# Changing a minibinder against a Halorussus ArsR family regulator

The target is an ArsR family transcriptional regulator from Halorussus.

Target sequence: MSRDPPHDADGDAPSVERTLRVLAADRRRETLSFLFDYDGDAVAVEELAEEVADGDATERTYQSLHHAHLPKLDDAGIVSYERRDERVSLAGDQSRVEELLAAADTVSN

Starting binder, 64 residues: SEEEFLRDFEERFKEAVRENGVDEKDAEEYFREYSSEFIRLGERYGPDDIFELVKALFLEKYLA

Every structure and outcome here is a computed prediction, untested by experiment.

## E60→L

Would E60→L in the binder make the complex more or less stable? Less stable, by prediction. The binder's E60, in helix 3, rests against target A24 and A25, but with leucine the binder finds no reliable placement. This spot may prefer a polar side chain, and the starting design stays.

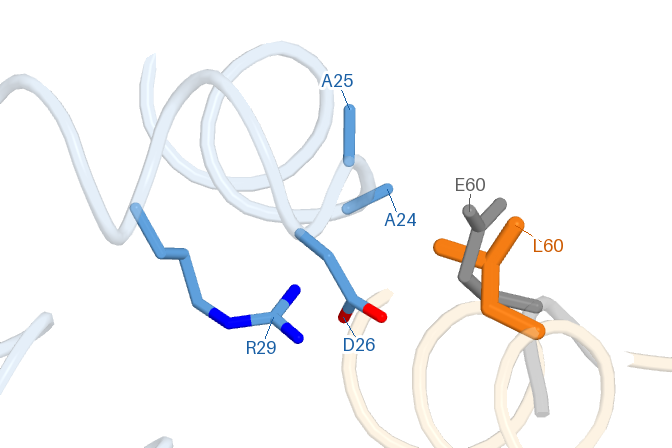
E60→L near target A24, A25, D26 and R29, with the old side chain gray, the new one orange and target residues blue. Each close-up shows one of several predicted models, with close polar atoms joined by dashes; the description keeps to bonds found in a majority of the models.

## E60→Q

Would passing over E60→Q mean missing a better binder? No, predicted binding is about the same. Glutamine keeps target A25, trades A24 for D26 and hydrogen-bonds to D26's backbone. A long polar side chain seems sufficient even without charge. E60 remains.

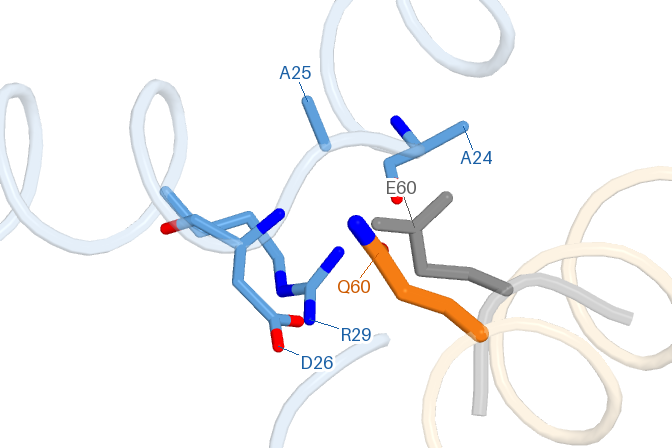
E60→Q near target A24, A25, D26 and R29.

## V22→I + F38→L + D48→E + D49→A

Does this mutant stick better to the target? Yes, predicted binding improves, making it the best design so far. In helix 3, D49 lay against target L20, whereas A49 meets target E17, which E48 also approaches despite their like charges. In helix 2, L38 keeps phenylalanine's contact with target V107, while the loop residue 22 has no lasting contact either way.

Binder L41 and L57 also gain V107, though K61 loses its hydrogen bond to target N109. Removing an acid near E17 may help, but this mutant cannot separate the four changes.

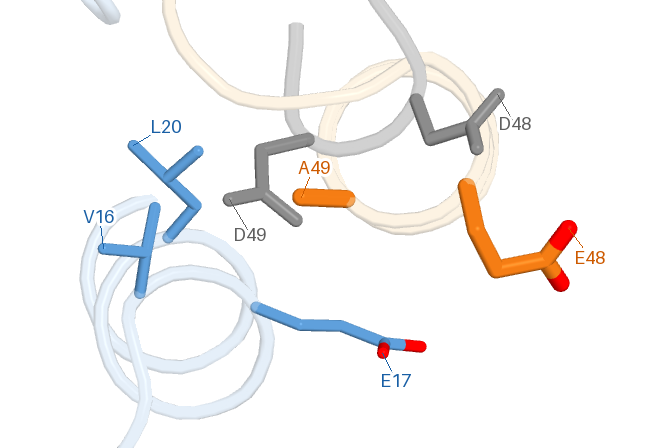
D49→A and D48→E near target V16, E17 and L20.

## N20→H

Does N20→H raise affinity, lower it or leave it alone? It raises predicted affinity and is carried forward. Neither residue at this helix 1 position holds on to the target. Binder E60 regains target A24, which it lost in the previous mutant, but the contacts offer no clear explanation.

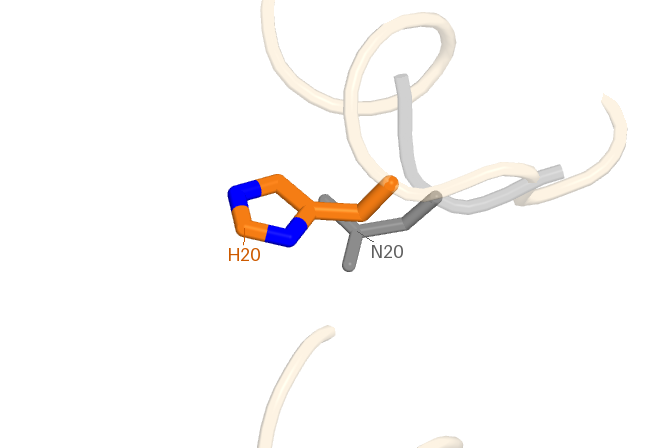
N20→H, with no target residue close enough to draw.

## E37→K + R40→H + R44→H + L57→E

What is the verdict here? Predicted to be highly detrimental: no dependable complex forms, and the changes are dropped. Binder E37 and R40 only grazed the target, but R44 in helix 2 made a salt bridge with target E99, and L57 in helix 3 lay against target A24, V107 and S108. Losing that bridge or putting a charge on a largely nonpolar patch could each be costly.

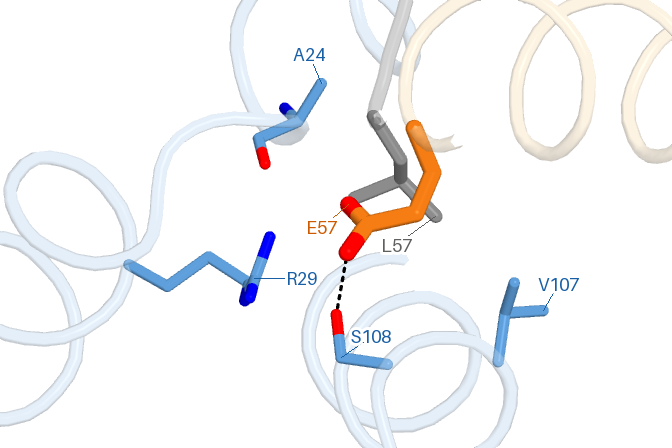
L57→E near target A24, R29, V107 and S108.

## L41→E + E60→N

Would this pair stabilize or destabilize the complex? The prediction is far less stable, with no convincing binding arrangement, so neither is kept. Binder L41 covered target A103 and V107, which offer a carboxylate no partner. E60 had by now formed a salt bridge with target R28, which neutral asparagine cannot reproduce. Either loss may matter.

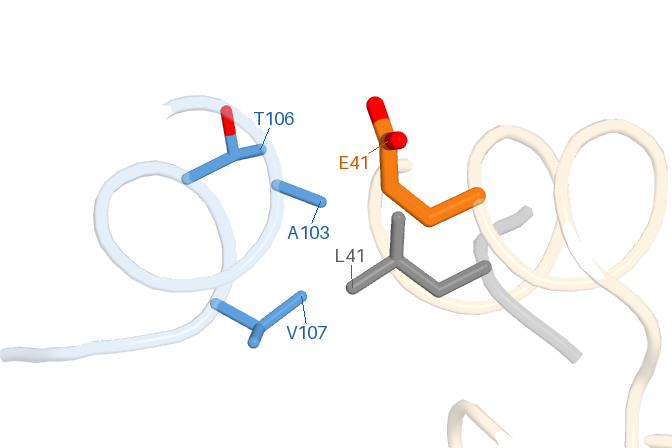
L41→E near target A103, T106 and V107.

## Y34→L + A56→S + E60→P

Would skipping this mutant cost us a better binder? No, predicted binding falls sharply and the binder's position becomes uncertain. Binder Y34, in helix 2, spread over target T106, V107 and N109, while A56 touched target R21. Leucine offers less surface than the ring, and proline at 60 removes the bridging acid and may distort helix 3. We set all three aside.

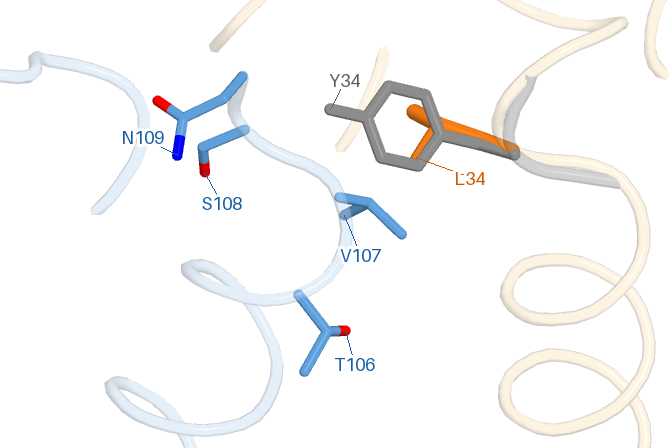
Y34→L, laid onto the earlier design's pose, near target T106, V107, S108 and N109.

## E52→Y

Does E52→Y tighten the binder's hold? No, predicted binding weakens, so E52 stays. This helix 3 glutamate touches both target E17, a like charge, and target R21. Tyrosine keeps only E17, and binder E60 slips off target A24. Sitting beside positive R21 may be worth more than escaping the repulsion.

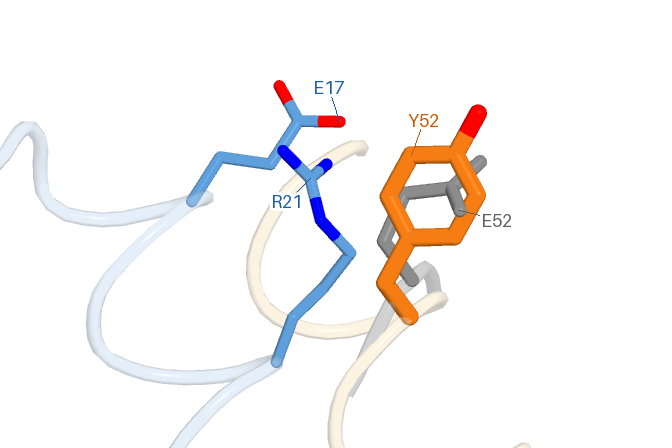
E52→Y near target E17 and R21.

## Y30→R + R44→Q + I50→R + E52→S

How should we classify this mutant? As strongly affinity-reducing in the prediction, with no trustworthy pose, so it is discarded. Binder Y30, in helix 2, leaned on target V107 and hydrogen-bonded to its backbone. Also replaced are R44, which paired with target E99, E52, which touched target R21, and I50, which skimmed target L20. Blame cannot be assigned to any one.

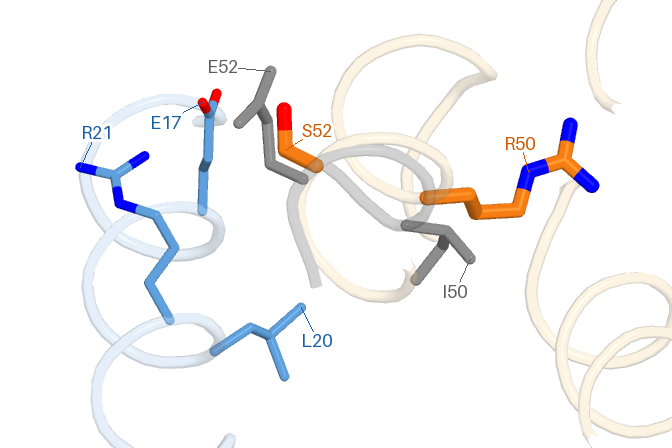
E52→S and I50→R, laid onto the earlier design's pose, near target E17, L20 and R21.

## E2→D + F13→M + I39→V

Helpful, harmful or neutral? Helpful, by prediction, and this becomes the best design so far. Positions 2 and 13 in helix 1 and 39 in helix 2 make no persistent target contact before or after, so the interface does not explain the gain.

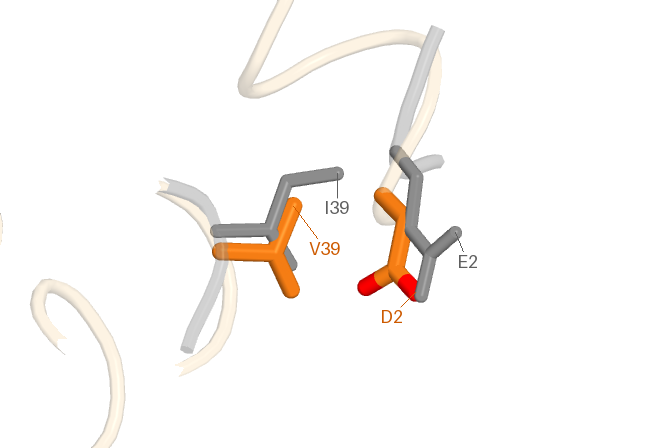
E2→D and I39→V, with no target residue close enough to draw.

## L41→I + Y45→W

Is the complex more or less stable with these two? Much less stable, as modelled, and both are rejected. I41 still meets target A103 and V107. Binder Y45, in helix 2, sat against target V16, L100 and A103 and hydrogen-bonded to E99. Tryptophan instead touches R96, E99 and L100, without that bond, and binder E52 loses its contacts. The larger ring may fit poorly, though isoleucine's branching could also contribute.

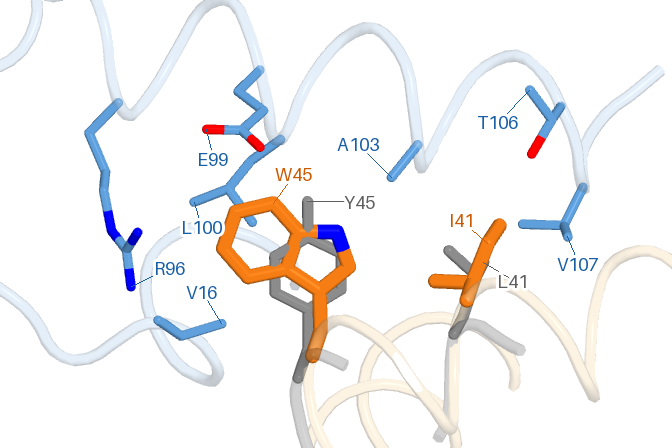
Y45→W and L41→I near target V16, R96, E99, L100, A103, T106 and V107.

## A49→D

Would leaving out A49→D forfeit a better binder? No, predicted binding drops steeply, and the binder has no settled placement. A49 touches target E17, so restoring aspartate probably crowds two negative charges together. Alanine stays, and this lone reversal suggests that D49→A contributed to the earlier gain.

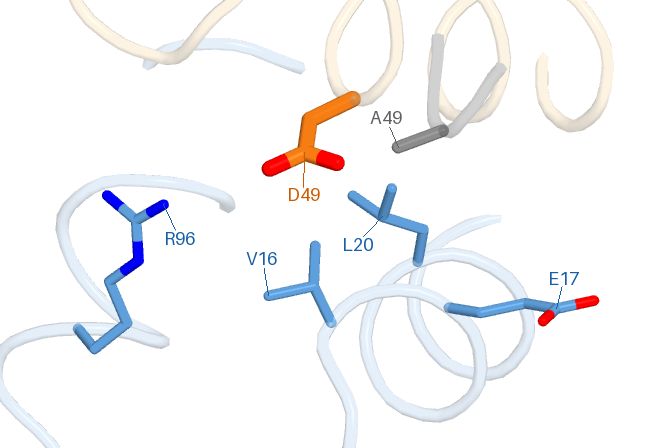
A49→D near target V16, E17, L20 and R96.

## R44→Q + L53→E + E60→V

Does this trio bind better? No, it is predicted to bind far worse, without a credible pose, and is dropped. Binder L53, in helix 3, nestled against target L20 and A104, where a charge would probably be unwelcome. The mutant also surrenders R44's bridge to target E99 and polarity at 60, so the cause is unresolved.

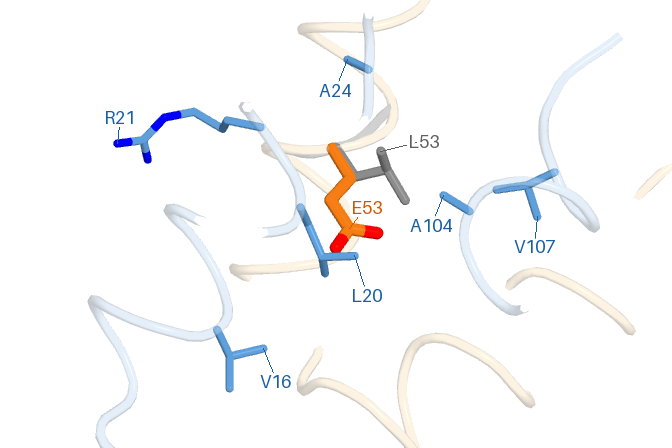
L53→E, laid onto the earlier design's pose, near target V16, L20, R21, A24, A104 and V107.

## Y30→M + Y34→N + R44→N + Y45→K

Is this mutant affinity-enhancing, affinity-reducing or neutral? Severely affinity-reducing, by prediction, with no reliable complex, so nothing is kept. Binder Y30 and Y34 held target V107, while R44 and Y45 both engaged target E99. Lysine could in principle pair with E99, but would hardly replace a ring against target V16, L100 and A103.

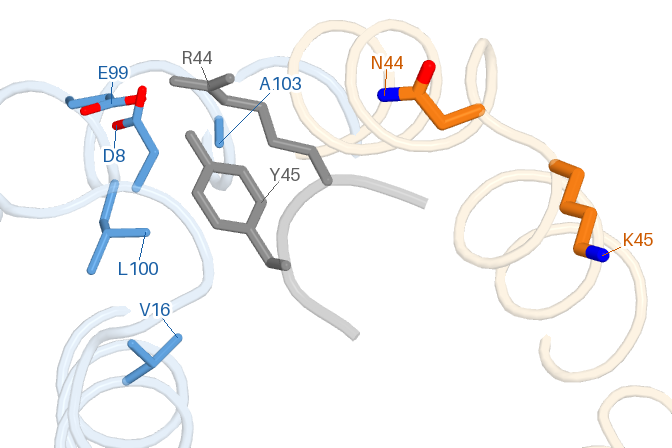
Y45→K and R44→N, laid onto the earlier design's pose, near target D8, V16, E99, L100 and A103.

## R44→P + E52→L

What do we make of this pair? It is predicted to be very damaging, leaving the pose in doubt, and is set aside. Proline cannot bridge to target E99 and may disrupt the binder's helix 2, while leucine removes the acid beside target R21. Both could contribute.

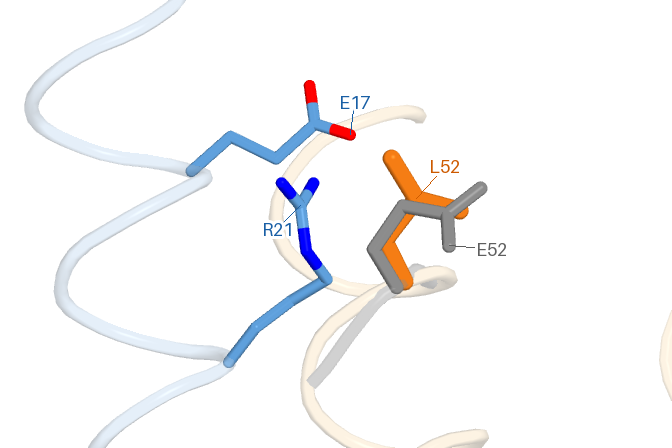
E52→L, laid onto the earlier design's pose, near target E17 and R21.

## Y45→F + L53→I

Would these changes make the complex more or less stable? Far less stable in the prediction, which yields no firm pose, so both originals remain. Phenylalanine lacks the hydroxyl that bonded to target E99, and isoleucine reshapes the side chain against target L20 and A104. Even conservative swaps seem risky here, although one alone could be responsible.

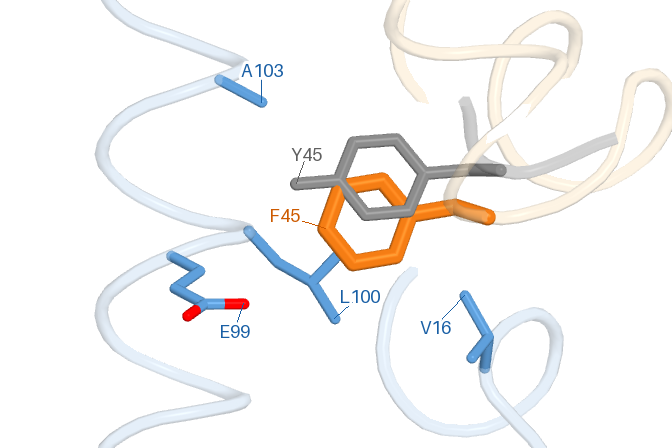
Y45→F near target V16, E99, L100 and A103.

## Y30→W + Y45→W + A49→P + E52→R

Would we miss a better binder by omitting this mutant? No, predicted binding is much poorer, with no assured placement, and we omit it. The tryptophans replace tyrosines that hydrogen-bonded to target V107 and E99. Proline may strain helix 3, and arginine at 52, though complementary to target E17, could repel target R21. Their effects cannot be disentangled.

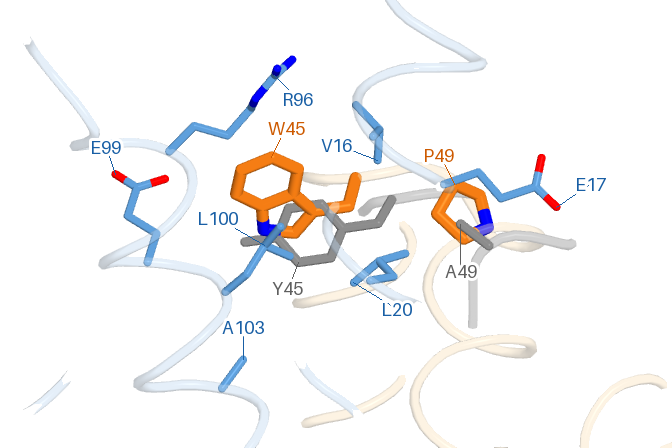
Y45→W and A49→P near target V16, E17, L20, R96, E99, L100 and A103.

## D26→L + E33→Q

Do these changes help the binder stick? Yes, predicted binding improves, and both are kept. Neither helix 2 position had a steady target contact. Now Q33 brushes target N109, L26 stays clear, and binder L57 picks up target S108. Shedding two acids may suit an acid-rich target, but these modest contacts explain little.

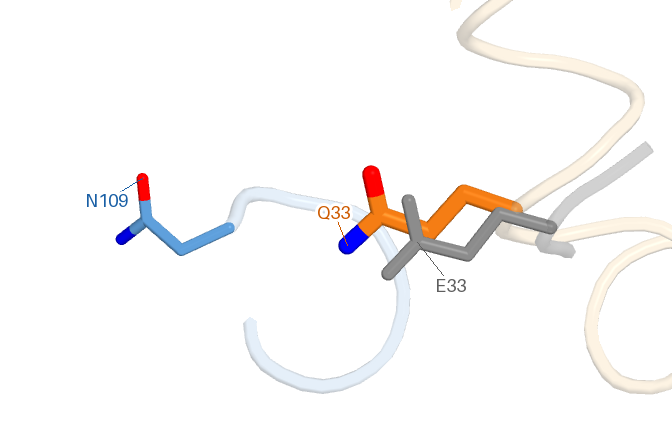
E33→Q near target N109.

## What the target wants

That last mutant is the overall best, predicted to bind far better than the start, with a confidently modelled interface.

Final binder: SDEEFLRDFEERMKEAVREHGIDEKLAEEYFRQYSSELVRLGERYGPEAIFELVKALFLEKYLA

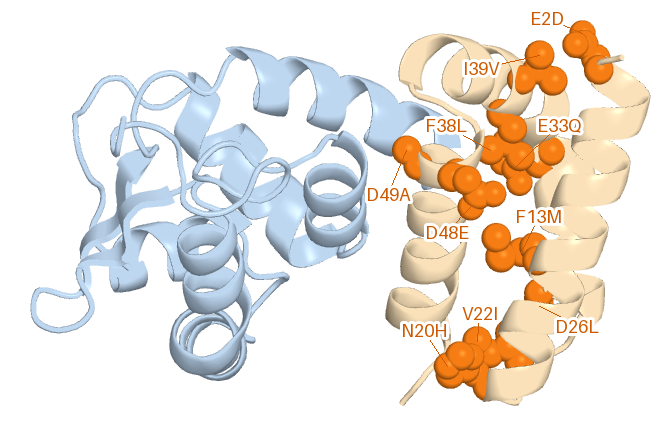
The final complex, with the target pale blue, the binder pale orange and side chains differing from the start as orange spheres.

The predictions favor a nonpolar center, with binder L41, L53 and L57 covering target L20, A24, A103, A104 and V107. Tyrosines flank it: Y30 and Y34 hydrogen-bond to the backbone at target V107 and N109, and Y45 lies against target V16, L100 and A103 while bonding to E99. Charged partners complete the interface, with binder R44 at target E99, E52 beside target R21 and E60 at target R28. Evidence for the leucines, tyrosines and R44 comes from contacts and combined changes, so their individual importance is uncertain.

Single changes speak more directly, favoring alanine over aspartate at 49, glutamate over tyrosine at 52, and glutamate or glutamine over leucine at 60. The predictions also argue against charges in the nonpolar center, prolines in the contacting helices and replacing the tyrosines, while leaving room for gains at positions away from the interface.